# Recognizing RsfS with a nanobody

The target, the ribosomal silencing factor RsfS from Candidatus Edwardsbacteria, poses a mixed chemical problem. Aromatic and aliphatic side chains on its strands and helices lie near acidic groups and a loop bearing hydroxyls. A binder has to cover the nonpolar surface while offering partners to the polar groups it takes away from water.

Target sequence: MVSPGQQLAREIAHLTLNKKAFDVTVLDVRGLSTAADFFVIASGATDIQIRAIRRAIEEGLQPKGIKALHIEGEKTASWLLMDYVDVVVHIMQPRVRDYYNLEALWGDAPREEVKD

Starting nanobody: QVQLQESGGGTVQPGGSLKLSCSAAPELFSRLVQVGWFRQAPGQEREFVAGILLPVGYTYYADSVKGRFTISRDNAMNAVYLQMNSVKAEDTAVYYCAAARKVVDPGSVEGYDYWGQGTQVTVSS

Predicted starting complex, target first:
């Protein structure tokens, strides 16, 4: 059964694709992480694209009255984080994503690649 | 061979404030990705207090300290701080700074490779 948090994570993942995010992955970290229930991890090639992806998420969720509690990393936009409480979104340039390797930390978590 | 140094511990009255510092040599600090504060009271397990994910500046807090404690960093001083406000008797513990050169789950003790020796905080009237 899909929880509200899982539905939100999938919706956010699809919204990232509107601005050509790539390698978009949802991680189910319930019981594995103290930080969130779900992570959405997506790549953008440039700071400009990453900011556009962030805006697409915000605009797509606005009609539902869903706002991020916190957004970090806006200044450099090589790694931008959006905190939706149960769902934490990571939008990263590929080099930054490979370096920090977040997915390996929760490699045992069920994961879903989100396309088109 | 302590690579992290805590300071700022001491005795404080209930409702008071105290600021803890965790510092490292510049070459280590520049490579840190995540810093956390843990505490341990006598007879209890070490518990997560607060953490910071340095590349983005994102902060984490245990529910028991949310709204009262603030974690921050000072790159010029190669330090991370824990500002403790509105302290309570239950905040009495040895406070440990922990750090990793990789992303870790903030509450997972096993993920941190560097630990300080601890600084005592005592809340007493």
């Amino acid at each position: 059964m899909v929880s509200p948090g899982q539905q939100l994570a999938r919706e956010i993942a699809h919204l990232t694709l509107n601005k050509k995010a790539f390698d978009v992955t949802v991680l189910d970290v319930r019981g594995l992480s103290t930080a969130a229930d779900f992570f959405v991890i997506a790549s953008g090639a440039t700071d400009i694209q990453i900011r556009a992806i962030r805006r697409a998420i915000e605009e797509g969720l606005q009609p539902k009255g869903i706002k991020a509690l916190h957004i970090e990393g806006e200044k450099t936009a090589s790694w931008l984080l959006m905190d939706y409480v149960d769902v934490v979104v990571h939008i990263m340039q590929p080099r930054v994503r490979d370096y920090y390797n977040l997915e390996a930390l929760w490699g045992d978590a069920p994961r879903e690649e989100v396309k088109d | 061979q302590v690579q992290l140094q805590e300071s700022g511990g001491g005795t404080v009255q209930p409702g008071g404030s105290l600021k803890l510092s965790c510092s490292a040599a510049p070459e280590l600090f520049s490579r840190l990705v995540q810093v956390g504060w843990f505490r341990q009271a006598p007879g209890q397990e070490r518990e997560f207090v607060a953490g910071i994910l340095l590349p983005v500046g994102y902060t984490y807090y245990a529910d028991s300290v949310k709204g009262r404690f603030t974690i921050s960093r000072d790159n010029a001083m190669n330090a991370v701080y824990l500002q403790m406000n509105s302290v309570k008797a239950e905040d009495t513990a040895v406070y440990y700074c922990a750090a990793a050169r990789k992303v870790v789950d903030p509450g997972s003790v096993e993920g941190y490779d560097y630990w300080g020796q601890g600084t005592q905080v005592t809340v007493s009237s």

Numbering is sequential along each chain and follows no antibody scheme. All structures and outcomes here are computed, and none has been checked by experiment.

Initially, the binder's CDR2 lies against the target's strands: Leu53, Pro55 and Val56 meet target Trp79, and Tyr58 hydrogen-bonds to target Asp83. In CDR3, Val103 rests on the target's helical Tyr100 and Leu102, while Asp105, Pro106 and Gly107 face the target loop from Ser33 to Ala35.

## CDR3 and the target loop

Trial 1, Val56Trp/Asp105Gln, is predicted to destabilize the complex severely. It enlarges the CDR2 residue beside target Trp79 and replaces the aspartate that hydrogen-bonds to target Ser33 and Thr34. No reliable pose emerges, and either change could be responsible.

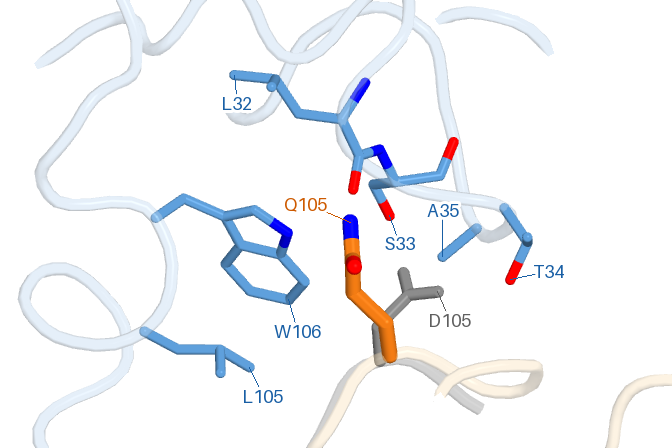
Asp105Gln overlaid on the earlier pose near target Ser33, Thr34 and Trp106, with the old side chain gray, the new one orange and target residues blue. Dashes in these pictures mark polar contacts in a single prediction; the description keeps to bonds found in a majority of the models.

In trial 2, Val103Ala/Pro106Thr is predicted to diminish binding sharply. Alanine offers less surface to target Tyr100 and Leu102, and threonine lacks the rigid ring that rests on target Ala35. The variant cannot be placed with confidence.

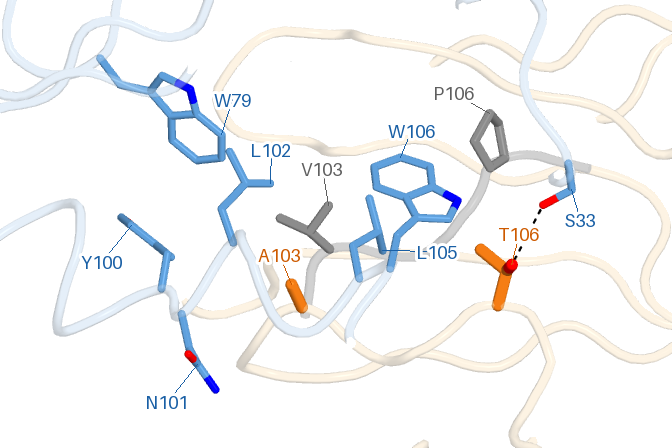
Val103Ala/Pro106Thr with target Ser33, Tyr100 and Leu102.

Trial 3 makes Val104Phe/Pro106Gln, which is predicted to impair binding greatly. Binder Val104 only grazes target Leu105, and the new contacts are uncertain. Losing the proline may loosen CDR3, although the bulky phenylalanine could also interfere.

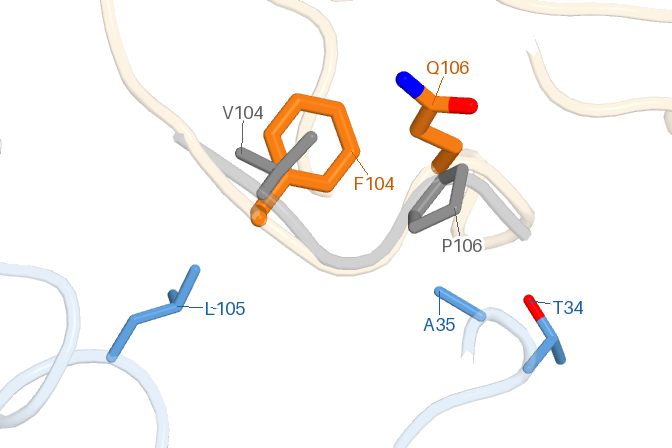
Val104Phe/Pro106Gln beside target Thr34, Ala35 and Leu105.

## The strands and the helical patch

Val56Ile/Asp113Ala, in trial 4, is predicted to improve binding. Where valine meets target Trp79, isoleucine also reaches target Glu72, Gly73 and Leu81. Its extra carbon plausibly fills space while preserving the branched shape. CDR3 position 113 makes no lasting contact in either form, but an indirect contribution remains possible. This variant becomes the current lead.

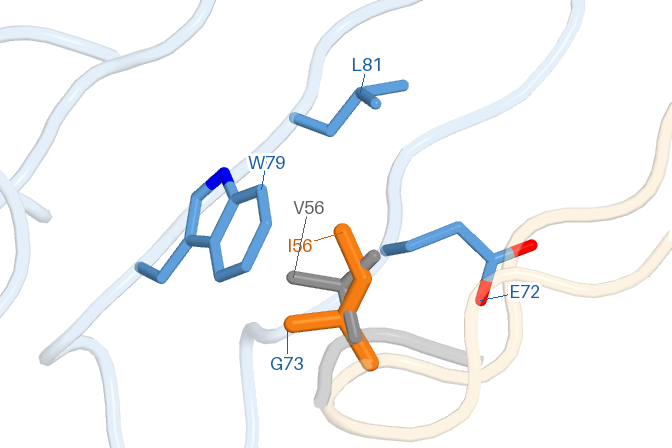
Val56Ile among target Glu72, Gly73, Trp79 and Leu81.

Trial 5, Pro55Ile/Val103Leu, is predicted to destabilize the complex strongly relative to the current lead. Binder position 55 keeps target Tyr100 but loses Trp79, while Leu103 adds that tryptophan to its partners. The proline's packing or its restraint of CDR2 may matter more than the added contact.

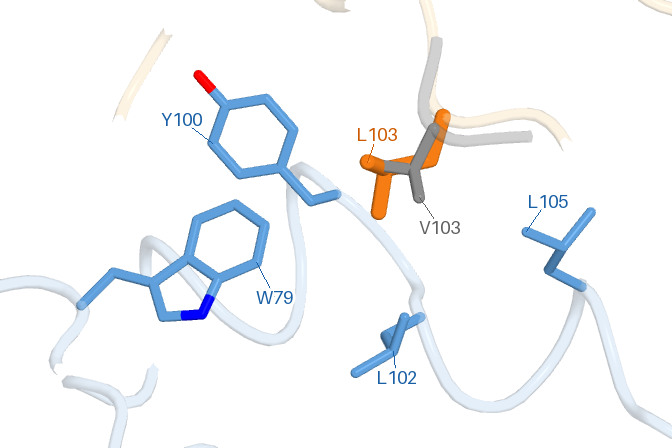
Val103Leu with target Trp79, Tyr100 and Leu102.

With Leu28Ser/Val103Tyr, trial 6 is predicted to boost binding. Position 103 shifts from target Tyr100 and Leu102 to target Leu102 and Leu105, whose aliphatic surfaces should suit a broad ring. Neither residue at CDR1 position 28 steadily touches the target, so tyrosine is the likelier contributor, though it is not tested alone. Both changes join the current lead.

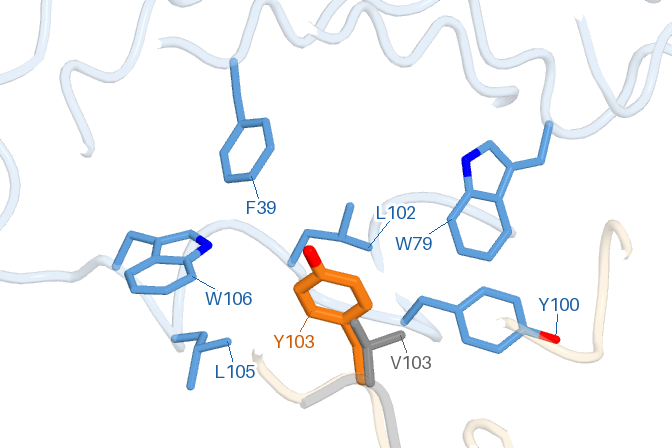
Val103Tyr near target Tyr100, Leu102 and Leu105.

## Around target Ser33 and Thr34

Trial 7 introduces Asp105Tyr/Gly107Gln and is predicted to impair binding severely. A large ring replaces the compact hydrogen-bonding carboxylate, and a side chain appears where the glycine backbone bonds to target Thr34. Crowding is plausible, but there is no dependable pose to show it.

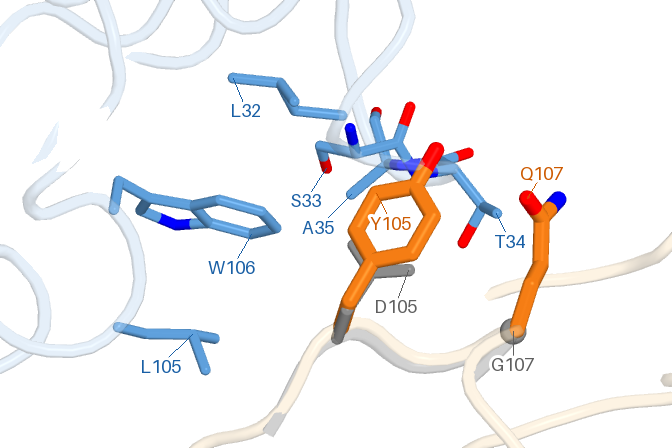
Asp105Tyr/Gly107Gln overlaid on the earlier pose beside target Ser33, Thr34 and Ala35.

In trial 8, Ile56Val/Asp105Glu is predicted to diminish binding greatly. Valine gives up target Gly73 and Leu81. Glutamate still hydrogen-bonds to target Ser33 and Thr34 but no longer packs against target Thr34 or Trp106. Binder Tyr103 picks up that tryptophan, yet Pro106 leaves target Ala35 and Gly107 loses its backbone bond. The longer acid may preserve its own bonds by displacing its neighbors.

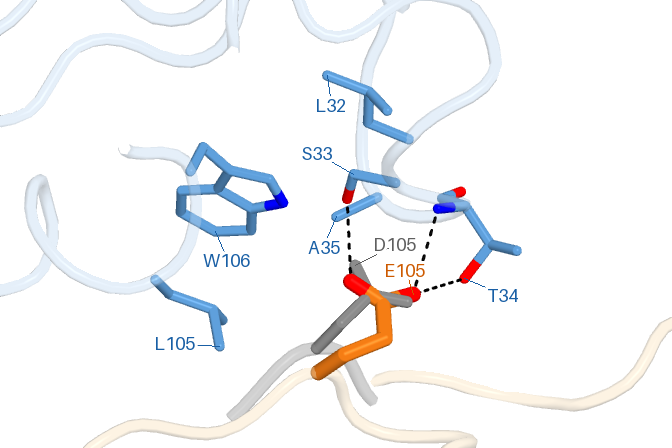
Asp105Glu with target Ser33, Thr34 and Trp106.

Gly57Ser/Pro106Ser, in trial 9, is predicted to destabilize the complex drastically. CDR2 Gly57 merely brushes target Glu72, whereas Pro106 sits against target Ala35. As with the other replacements of this proline, the pose is unresolved, which suggests a structural role without isolating it.

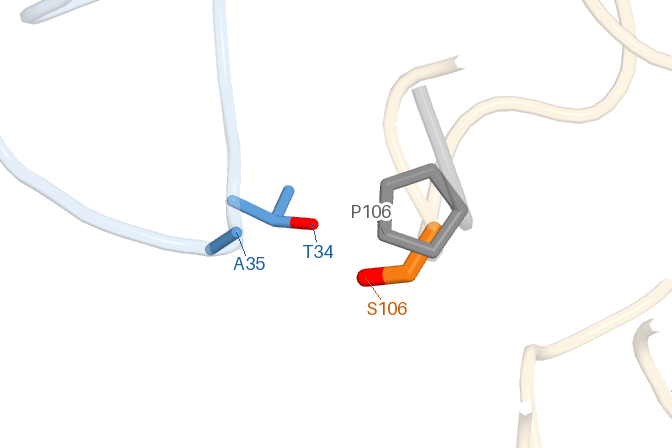
Pro106Ser beside target Thr34 and Ala35.

Trial 10, Tyr103Ile/Asp105Asn, is predicted to impair binding sharply. Isoleucine contacts target Trp79, Tyr100 and Leu102 but leaves Leu105. Asparagine stays against target Trp106, while trading the bonds to target Ser33 and Thr34 for one to the Leu32 backbone. Binder Pro106 and Gly107 again lose their contacts. An amide matches aspartate in size, but its different charge and hydrogen-bonding pattern apparently suit this loop less well.

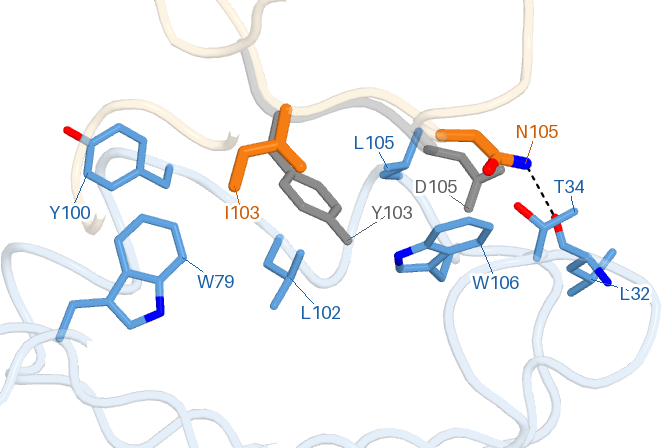
Tyr103Ile/Asp105Asn with target Leu32, Thr34, Trp79 and Leu102.

In trial 11, Arg101Glu/Ser108Leu is predicted to stabilize the complex. Ser108 in CDR3 has no steady partner, whereas leucine lies against target Thr34, plausibly adding nonpolar cover beside the hydrogen bonds. Binder position 101 has no persistent contact before or after, although reversing its charge could act at a distance. The current lead takes on both changes.

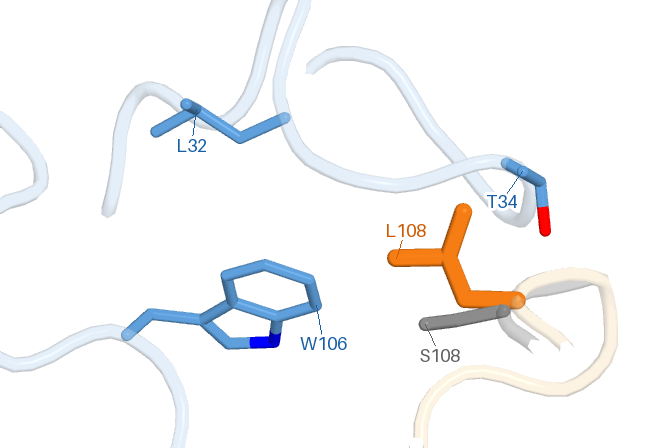
Ser108Leu near target Leu32, Thr34 and Trp106.

## Around target Trp79

Trial 12 combines Leu53Tyr/Tyr103Arg and is predicted to diminish binding severely. Tyrosine may be too bulky for the leucine's place against target Trp79, and arginine brings charge to a position facing target Leu102 and Leu105. Both explanations are tentative because the variant has no trustworthy pose.

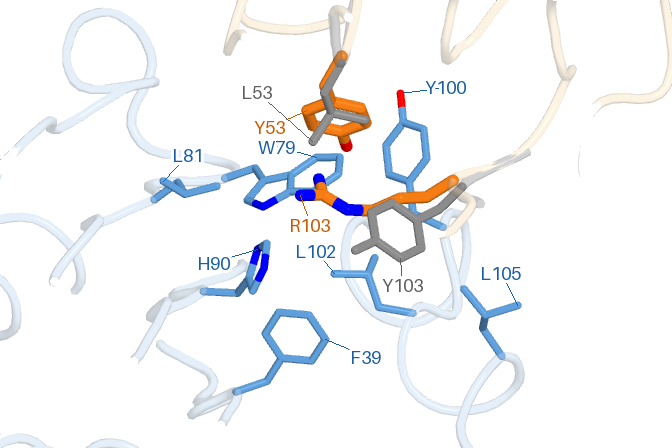
Leu53Tyr/Tyr103Arg overlaid on the earlier pose with target Trp79, Leu102 and Leu105.

Ile56Ser/Tyr60Leu, in trial 13, is predicted to destabilize the complex greatly. A small, polar serine is unlikely to reproduce isoleucine's coverage of target Trp79 and Leu81, and CDR2 also loses the ring that meets target Ala35. The resulting arrangement is uncertain.

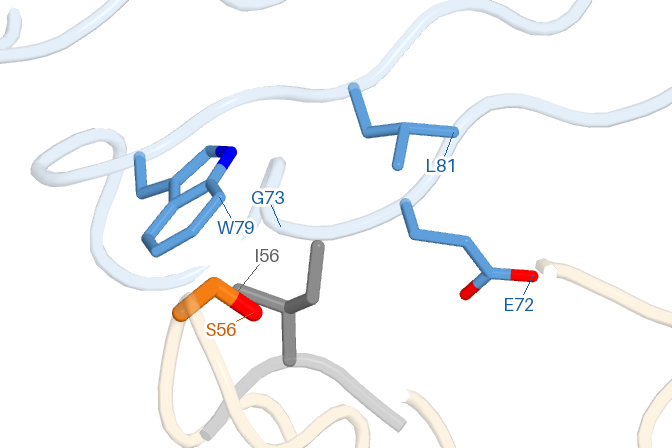
Ile56Ser among target Glu72, Gly73, Trp79 and Leu81.

## The CDR3 backbone and its neighbors

Trial 14, Tyr103Phe/Gly107Asn, is predicted to impair binding strongly. Phenylalanine retains both target leucines and adds target Trp106. Asparagine touches and hydrogen-bonds to target Thr34 in place of glycine's backbone bond. However, binder Asp105 loses its packing against target Ser33 and Thr34, and binder Leu108 also leaves that threonine. These losses point toward crowding by asparagine, though the missing tyrosine hydroxyl may count too.

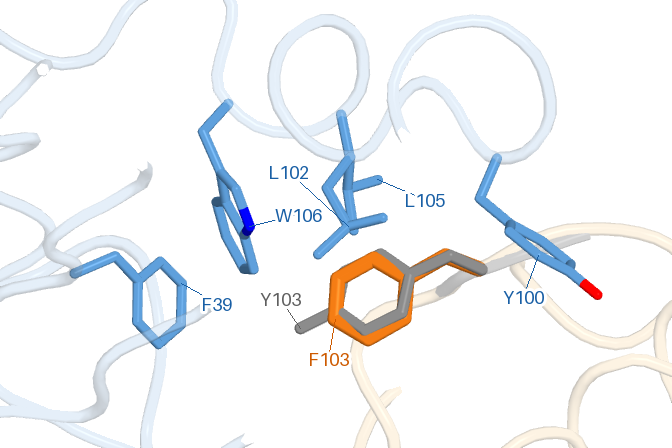
Tyr103Phe with target Leu102, Leu105 and Trp106.

In trial 15, Gly57Ile/Gly107Asn is predicted to diminish binding sharply. Isoleucine, like glycine, hardly reaches target Glu72, and neighboring binder Ile56 loses that contact. Asn107 again engages target Thr34, while binder Asp105 loses its bonds to that residue's side chain and backbone. Both asparagine variants thus suggest that a new contact can cost more by disturbing its neighbors than it contributes.

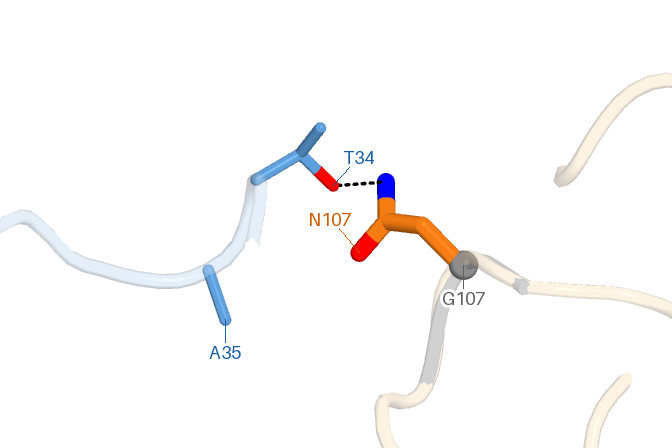
Gly107Asn beside target Thr34 and Ala35.

## The whole interface

The best design is that of trial 11, carrying Leu28Ser/Val56Ile/Arg101Glu/Val103Tyr/Ser108Leu/Asp113Ala. Together these changes are predicted to improve binding greatly over the start, and the interface is modelled with confidence.

Final sequence: QVQLQESGGGTVQPGGSLKLSCSAAPESFSRLVQVGWFRQAPGQEREFVAGILLPIGYTYYADSVKGRFTISRDNAMNAVYLQMNSVKAEDTAVYYCAAAEKYVDPGLVEGYAYWGQGTQVTVSS

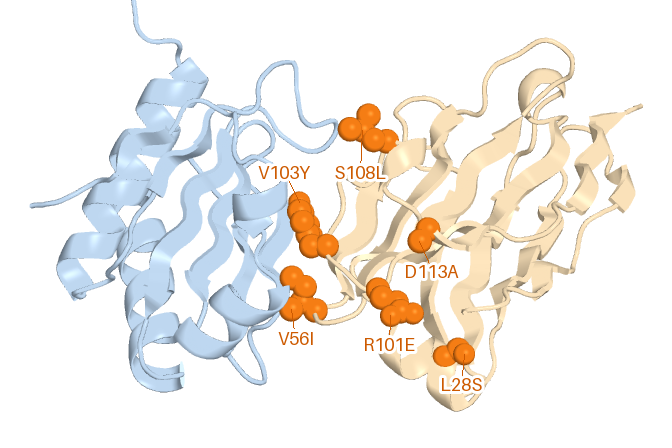
The final complex, with the target pale blue, the binder pale orange and side chains that differ from the start as orange spheres.

Over the target's strands, the predictions favor compact nonpolar residues in CDR2: Leu53, Pro55 and Ile56 around target Trp79. On the helical patch they favor binder Tyr103 against target Leu102 and Leu105. Binder Tyr60 meets target Ala35, while Tyr58 and Val33, neither of them varied, engage target Asp83 and Tyr100 respectively.

At the target loop, they favor a short carboxylate at binder position 105, proline at 106, glycine at 107 and leucine at 108. Because changes come in pairs, each preference is an inference. The pattern argues against lengthening or neutralizing the aspartate, replacing either proline, giving position 107 a side chain, or putting very large or small polar residues at 56. Added packing is favored where it leaves the hydrogen bonds to target Ser33 and Thr34, and the contacts around them, in place.